The target was a bacterial cupin fold metalloprotein, a WbuC cupin domain-containing protein.

Target sequence: MQRIDTNLLNGVTAQAKESPRLRMNHNFHGSLEAKAQRLLNALEPGTVLPVHRHPHTSETYLLLRGKIRVMFYNDAKEETESTVLDPLTGDYGVHIPAGQWHTLEVLESGSVLFEVKDGPYTPLGEDDLLI

Starting minibinder sequence: SEQAEIDRVTENAEKDLKRLKLFVKWFGDIHKKLGTKDSAAGLKWYQKNYKELSKLYKKFSKSRGKKDLQKLNKTTMEAGLQMFI

Folding the sequences together gives this model.
Amino acid sequence: MQRIDTNLLNGVTAQAKESPRLRMNHNFHGSLEAKAQRLLNALEPGTVLPVHRHPHTSETYLLLRGKIRVMFYNDAKEETESTVLDPLTGDYGVHIPAGQWHTLEVLESGSVLFEVKDGPYTPLGEDDLLI
Amino acid sequence: SEQAEIDRVTENAEKDLKRLKLFVKWFGDIHKKLGTKDSAAGLKWYQKNYKELSKLYKKFSKSRGKKDLQKLNKTTMEAGLQMFI
Repeated sequence: MQRIDTNLLNGVTAQAKESPRLRMNHNFHGSLEAKAQRLLNALEPGTVLPVHRHPHTSETYLLLRGKIRVMFYNDAKEETESTVLDPLTGDYGVHIPAGQWHTLEVLESGSVLFEVKDGPYTPLGEDDLLI
Repeated sequence: SEQAEIDRVTENAEKDLKRLKLFVKWFGDIHKKLGTKDSAAGLKWYQKNYKELSKLYKKFSKSRGKKDLQKLNKTTMEAGLQMFI
């Protein structure tokens, strides 16, 4: 049994702050073959993530602390919608269906998402990036 | 079934190599605009991962050994996961 508490979140955040990508994951699933992939993702301001999609899998973000903006796009690279996640305002998360183009912007230091994804893990292809 | 695993792992590694190459170019453009320590560090991370995965892919292609396949698979999956949230 592993608790998900501020000590765990602080540890992953410390790793994210030292990461060149300014983010760090902590996996709960035992392998990438798992049918449900569950992880903490600690992210810092300055995180750069391209607009991407997962053609066959959905995912759910629940923000445990901090503030993150999630942006959604159509195939023409146009932003169609965005939402700000902030647990202090009751804006906890989003569910992202398969094929939905998205990215995020980190608005506060110490932001930590809990992410659930369909598994098994499958790498994205070139057509799954708007760059 | 052994050949099917080889095909799966090598196909996934090839997809990751193409993706890492795109990320190096994309992040290279970001670093040209920003010119910060953080953007330079990010670019070096993608470059390092591209070089490392390329080396493991070539090593397995030569050896055809099971240990090299397992290392290629592990590195491909970790790099792929770490590129996205």

All structures and binding outcomes here were computed predictions, and none was backed by experiment.

## Round 1: G42D/G80I/I85S

G42D/G80I/I85S on the binder sent predicted binding far below that of the starting design, which remained the working design. Binder Gly42 had grazed target Pro20, Gly80 had made a backbone hydrogen bond to target Tyr121, and the terminal Ile85 had rested against target Asn41 and Leu49. The variant could not be placed reliably on the target. Crowding at the glycine sites or lost packing at the terminus may have contributed, but no swap could be singled out.

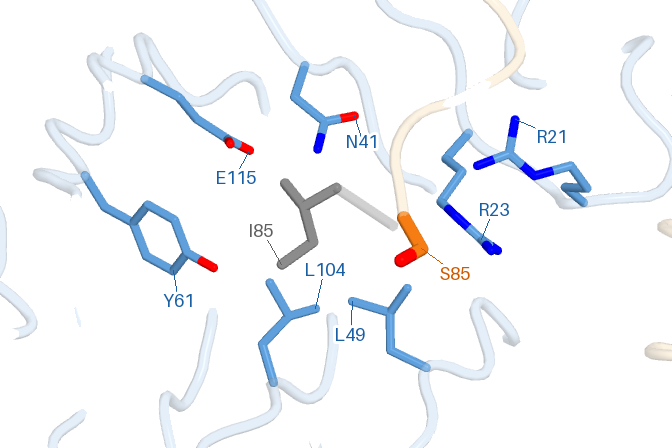
I85S, with the old side chain in gray, the new one in orange, and target residues including Asn41 and Leu49 in blue. Each close-up shows one of several predicted models, with close polar atoms joined by dashes; the description keeps to bonds found in a majority of the models.

## Round 2: W45R

In the W45R variant, the modelled association with the target was much weaker than in the working design. Trp45, on binder helix 2, had lain against the target loop residues Pro20 and Arg21. With arginine there, no dependable binding arrangement emerged. The swap probably removed a broad packing surface while bringing positive charge close to target Arg21.

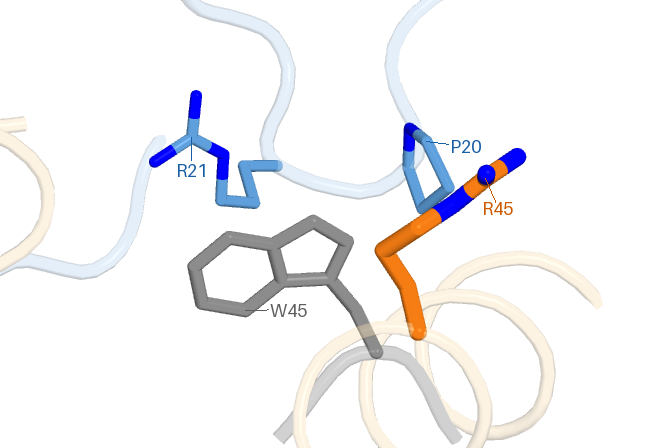
W45R beside target Pro20 and Arg21.

## Round 3: G42L

With G42L, the predicted affinity for the target was raised relative to the working design. Where binder Gly42 had only brushed target Pro20, leucine reached target Arg21, plausibly covering the hydrocarbon part of its side chain. Elsewhere, binder Arg19 gained a hydrogen bond to target Tyr121, while binder Ala41 eased away from target Pro20. G42L was carried forward.

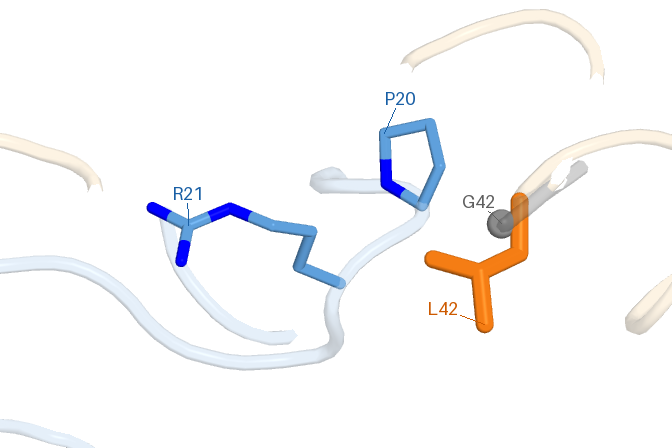
G42L with target Pro20 and Arg21.

## Round 4: Y46A

Y46A appeared to impair predicted binding severely. Tyr46, on binder helix 2, had leaned on target Arg21, whereas alanine kept no consistent contact with the target. Binder Phe27 also lost target Val48. The methyl group was presumably too short to replace the ring, and backbone hydrogen bonds gained elsewhere did not compensate.

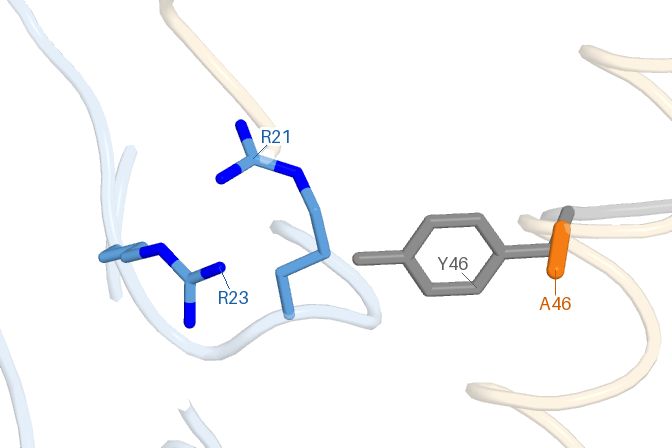
Y46A near target Arg21 and Arg23.

## Round 5: Y46R

As for Y46R, this binder was predicted to hold the target far more loosely than the working design. Arginine still packed against target Arg21, but its positive charge sat close to both Arg21 and Arg23 of the target. Reach alone was evidently insufficient, and repulsion was a likely cost.

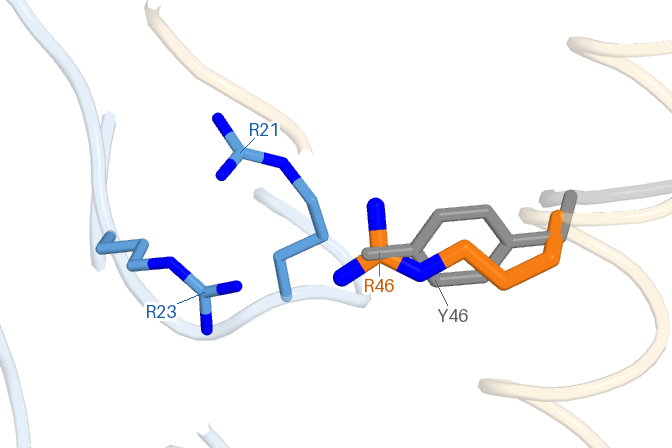
Y46R facing target Arg21 and Arg23.

## Round 6: I85W

I85W on the binder brought computed binding sharply down. In the working design, Ile85 had packed against target Leu49, with backbone hydrogen bonds to target His52 and Lys117. Tryptophan instead lay against target Tyr121, its backbone bonding to target Arg23. This change of partners suggested that the bulky indole did not fit where isoleucine had.

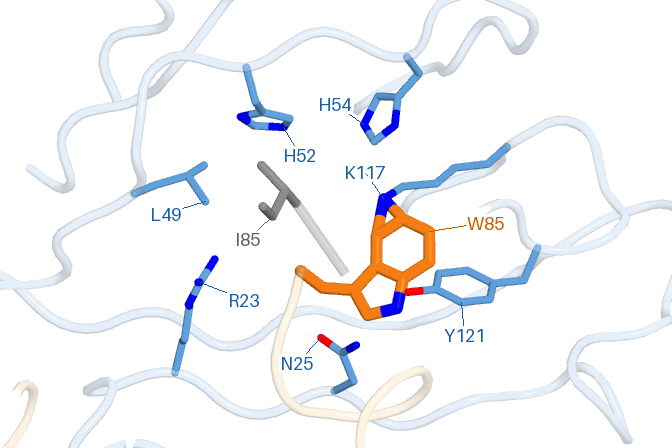
I85W among target Arg23, Leu49, His52, Lys117 and Tyr121.

## Round 7: L22I/A41V/L42V

In the L22I/A41V/L42V variant, binding was predicted to be far weaker than in the working design. Binder Ile22 kept target Glu126 and added Leu129, and binder Val41 settled against target Pro20. However, binder Val42 lost the contact that leucine had made with target Arg21. All three new side chains were beta-branched, a shape that helices tend to disfavor, so the loss could not be assigned to position 42 alone.

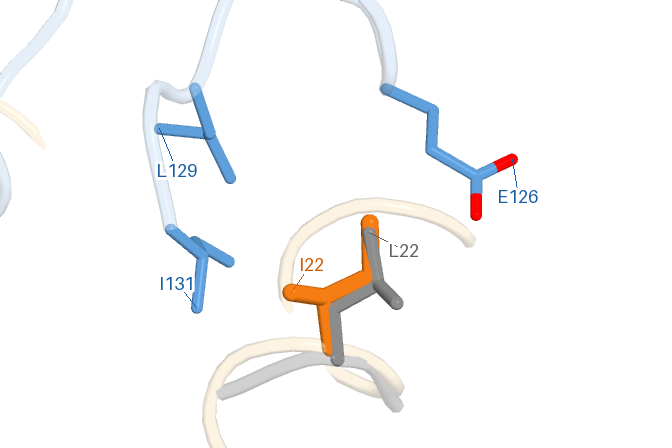
L22I with target Glu126, Leu129 and Ile131.

## Round 8: R8E

With R8E, the modelled affinity was greatly lowered relative to the working design. Arg8, on binder helix 1, had formed a salt bridge with target Glu33. Glutamate put two negative charges close together, probably turning attraction into repulsion. At the other end of the binder chain, Phe84 also lost packing against target Leu39, Lys117 and Tyr121.

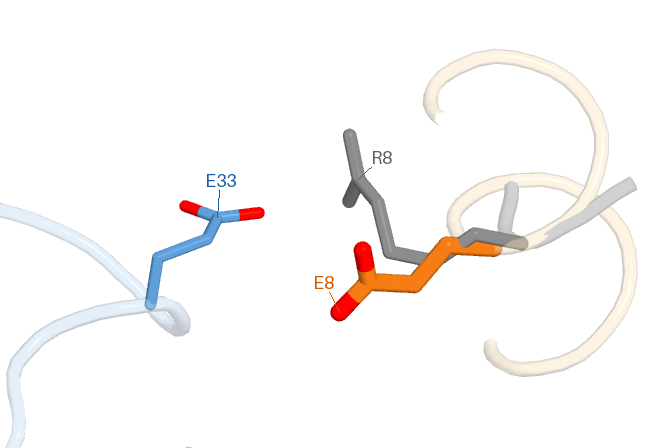
R8E opposite target Glu33.

## Round 9: F84W

F84W appeared to impair predicted binding. In the working design, Phe84 of the binder's tail had touched target Gln37, Leu39, Lys117 and Tyr121. Tryptophan retained only Tyr121, and binder helix 1 lost some packing too. The larger ring seemed to fit less well despite remaining aromatic.

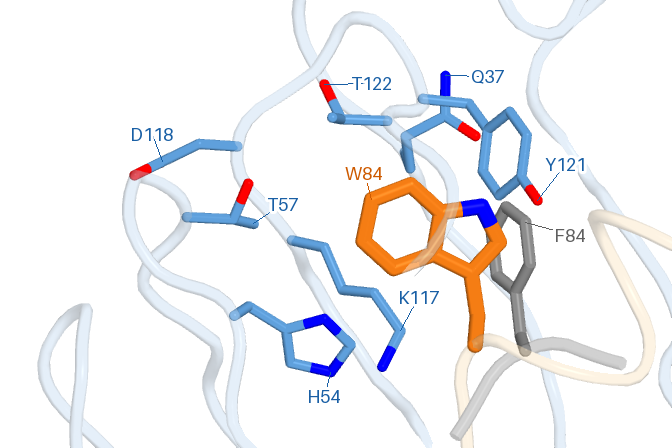
F84W near target Gln37, Lys117 and Tyr121.

## Round 10: Y46N

For Y46N, the prediction was a much looser hold on the target than the working design had. Binder Tyr46 had rested on target Arg21, and the asparagine variant yielded no trustworthy complex. Together with the alanine and arginine results, this suggested that the position favored a large, uncharged side chain.

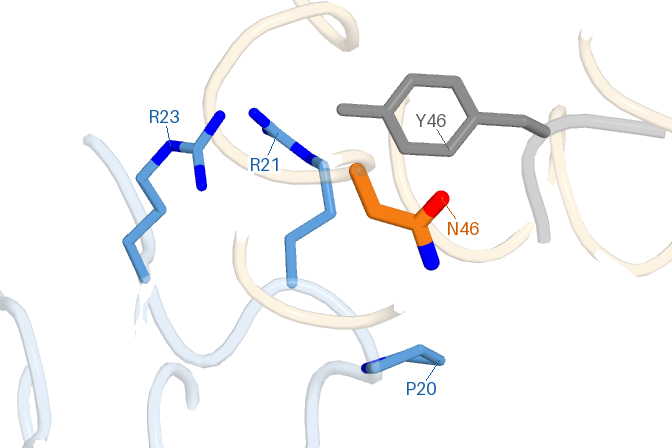
Y46N laid onto the earlier design's pose, with target Pro20, Arg21 and Arg23.

## Round 11: M77K

M77K on the binder drove predicted binding far below that of the working design. Met77, on helix 3, had contacted target Ser31 and Leu32, and lysine kept only Leu32. The binder shifted on the target, and its Arg8 lost the salt bridge to target Glu33. A charged tip may have been poorly suited to a spot where methionine had supplied nonpolar packing.

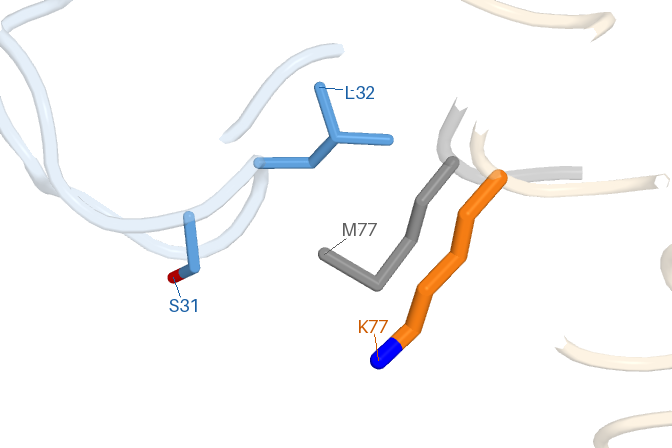
M77K beside target Ser31 and Leu32.

## Round 12: F23L/F27Q/L81S

In the F23L/F27Q/L81S variant, the computed interaction was stronger than in the working design. Binder Leu23 kept target Pro50 and Leu129 but gave up Ile131, and binder Gln27 only skimmed target Val48, where phenylalanine had packed. Binder Leu81 had touched target Asn27, His29 and Leu32, with a backbone hydrogen bond to Asn25. Serine kept Leu32, packed against target Tyr121 and bonded to it through the backbone.

Binder Met77 also gained Tyr121, so a better seating of helix 3 may have outweighed the losses, which included the salt bridge from binder Arg8. No swap was tested alone, and all three joined G42L in the working design.

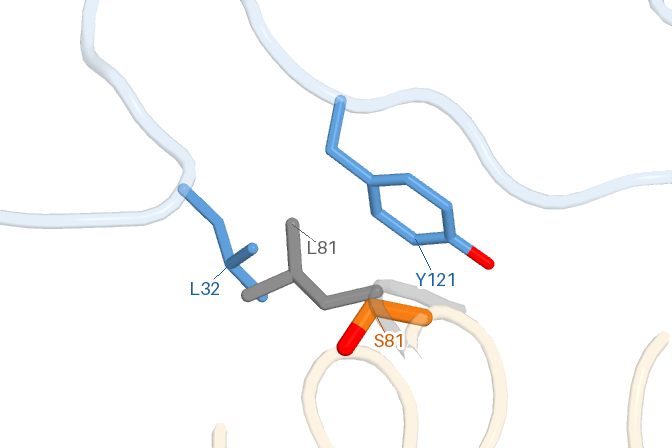
L81S with target Leu32 and Tyr121, the old binder laid onto the new pose.

## Round 13: R19E/S81N/F84N

With R19E/S81N/F84N, the expected affinity was lowered relative to the working design. Binder Glu19 preserved the hydrogen bond to the backbone of target Leu124, while binder Asn81 left target Leu32 and Tyr121 to bond with Asn25 and Asn27. Binder Phe84 had by now been nestled against target Pro50, His52, Leu124 and Leu129. Asparagine there instead bonded to target Asn25 and Lys117 and touched Tyr121. The new polar contacts perhaps failed to repay the lost nonpolar packing, though the swaps' effects could not be separated.

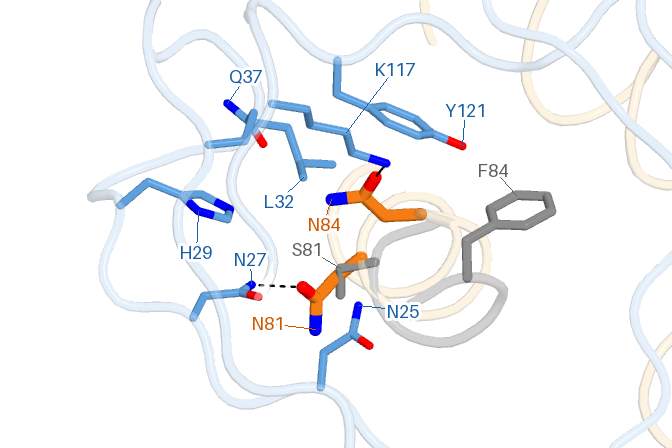
F84N/S81N with target Asn25, Asn27, Lys117 and Tyr121, the old binder laid onto the new pose.

## Round 14: K18H/D38I/W45I

K18H/D38I/W45I appeared to damage modelled binding badly. Binder Lys18 had scarcely met target Glu126, whereas binder Asp38 had packed against target Leu22, and binder Trp45 against target Pro20 and Arg21. No reliable placement was found for the variant. This echoed the earlier replacement of Trp45, although the other swaps might have contributed.

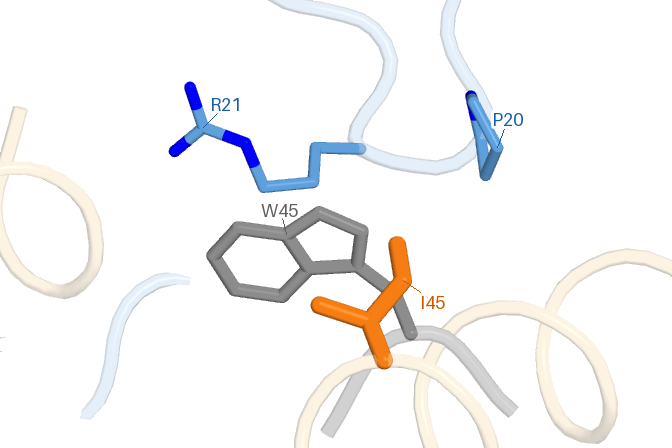
W45I next to target Pro20 and Arg21.

## Round 15: E78H

As for E78H, the binder was computed to grip the target far more loosely than the working design. Glu78, on helix 3, had only grazed target Leu32, and histidine found no lasting partner. Yet the binder shifted, its Arg19 losing target Leu124 and its Leu23 losing target Pro50. The contacts at position 78 did not explain so large an effect.

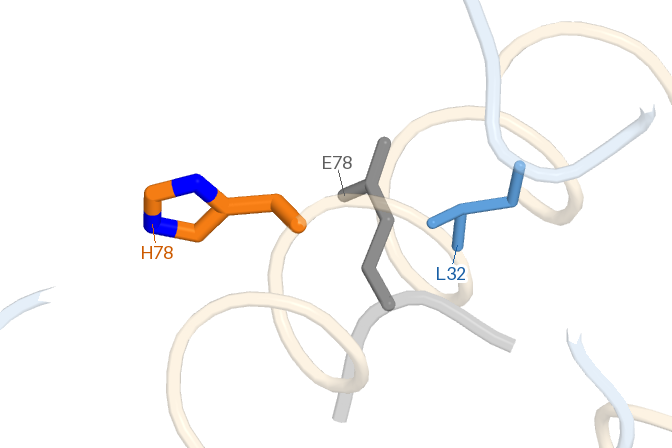
E78H near target Leu32.

## Round 16: K15H

K15H on the binder left predicted binding about level with the working design. Lys15, on helix 1, had brushed target Leu124, and histidine made similarly faint contact with target Leu124 and Gly125. Neither side chain seemed to contribute much, and the swap was not kept.

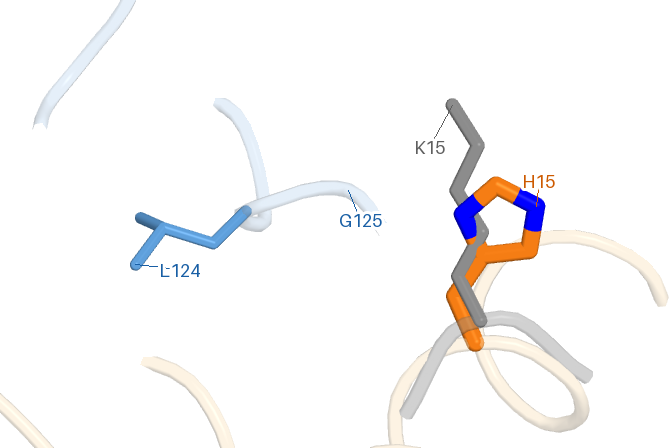
K15H beside target Leu124 and Gly125.

## Round 17: Y46A/G80P/F84Q

In the Y46A/G80P/F84Q variant, the predicted association was much weaker than in the working design. Binder Tyr46 had at this stage only skimmed target Pro50, Gly80 had made its backbone bond to target Tyr121, and Phe84 had sat against target Pro50, His52, Leu124 and Leu129. The variant gave no credible complex. Y46A had already been costly alone, but proline could also have distorted helix 3, and glutamine lacked the aromatic ring.

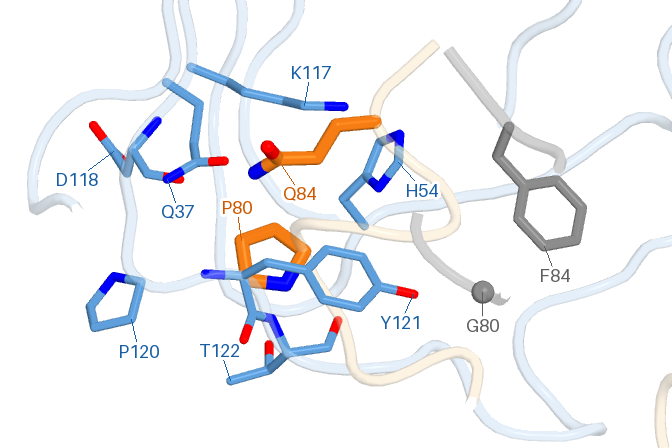
F84Q/G80P laid onto the earlier design's pose, with target residues including Gln37, Lys117 and Tyr121.

## Round 18: R19K

With R19K, the predicted affinity was raised relative to the working design. Lysine, on binder helix 1, kept arginine's hydrogen bond to the backbone of target Leu124 and its packing against target Leu124 and Leu129, and it added Gly125. Binder Ile85 also gained target Leu104. The slimmer side chain may have followed this target loop more closely while preserving the charge. R19K was carried forward.

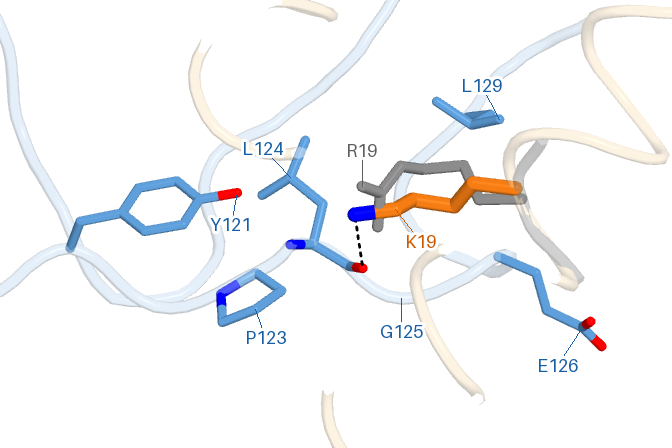
R19K along target Leu124, Gly125 and Leu129.

## What the predictions favored

The best design overall carried R19K/F23L/F27Q/G42L/L81S and ranked far above the start in predicted binding, with a confidently modelled interface.

Final sequence: SEQAEIDRVTENAEKDLKKLKLLVKWQGDIHKKLGTKDSAALLKWYQKNYKELSKLYKKFSKSRGKKDLQKLNKTTMEAGSQMFI

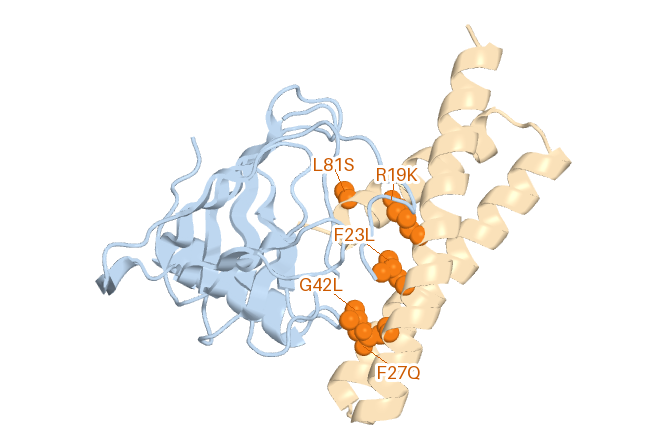
The final complex, with the target in pale blue, the binder in pale orange, and side chains that differ from the start as orange spheres.

On binder helix 1, the predictions favored Lys19 bonding to the backbone of target Leu124, with the nonpolar Leu23 and Trp26 covering target Val48, Pro50, Leu129 and Ile131. On helix 2, they favored substantial, uncharged side chains around target Pro20 and Arg21: leucine at 42, tryptophan at 45 and tyrosine at 46, although the tyrosine's direct contact faded in later designs.

On helix 3, the preferred binder had Met77 and the small Gly80 and Ser81 against target Tyr121, while the backbone of binder Gln82 and Met83 bonded to the target's Arg21 and Arg23. The tail did best with hydrophobic residues of the existing size, Phe84 against target Pro50, His52, Leu124 and Leu129, and Ile85 against target Arg23, Asn41, Leu49, Tyr61 and Leu104.

The predictions disfavored arginine at binder positions 45 and 46, small side chains at 46, glutamate at 8, lysine at 77, histidine at 78 and tryptophan at 84 or 85. Replacing binder Gly80 or adding beta-branched residues to the helices also fared poorly, though only combined swaps supplied that evidence.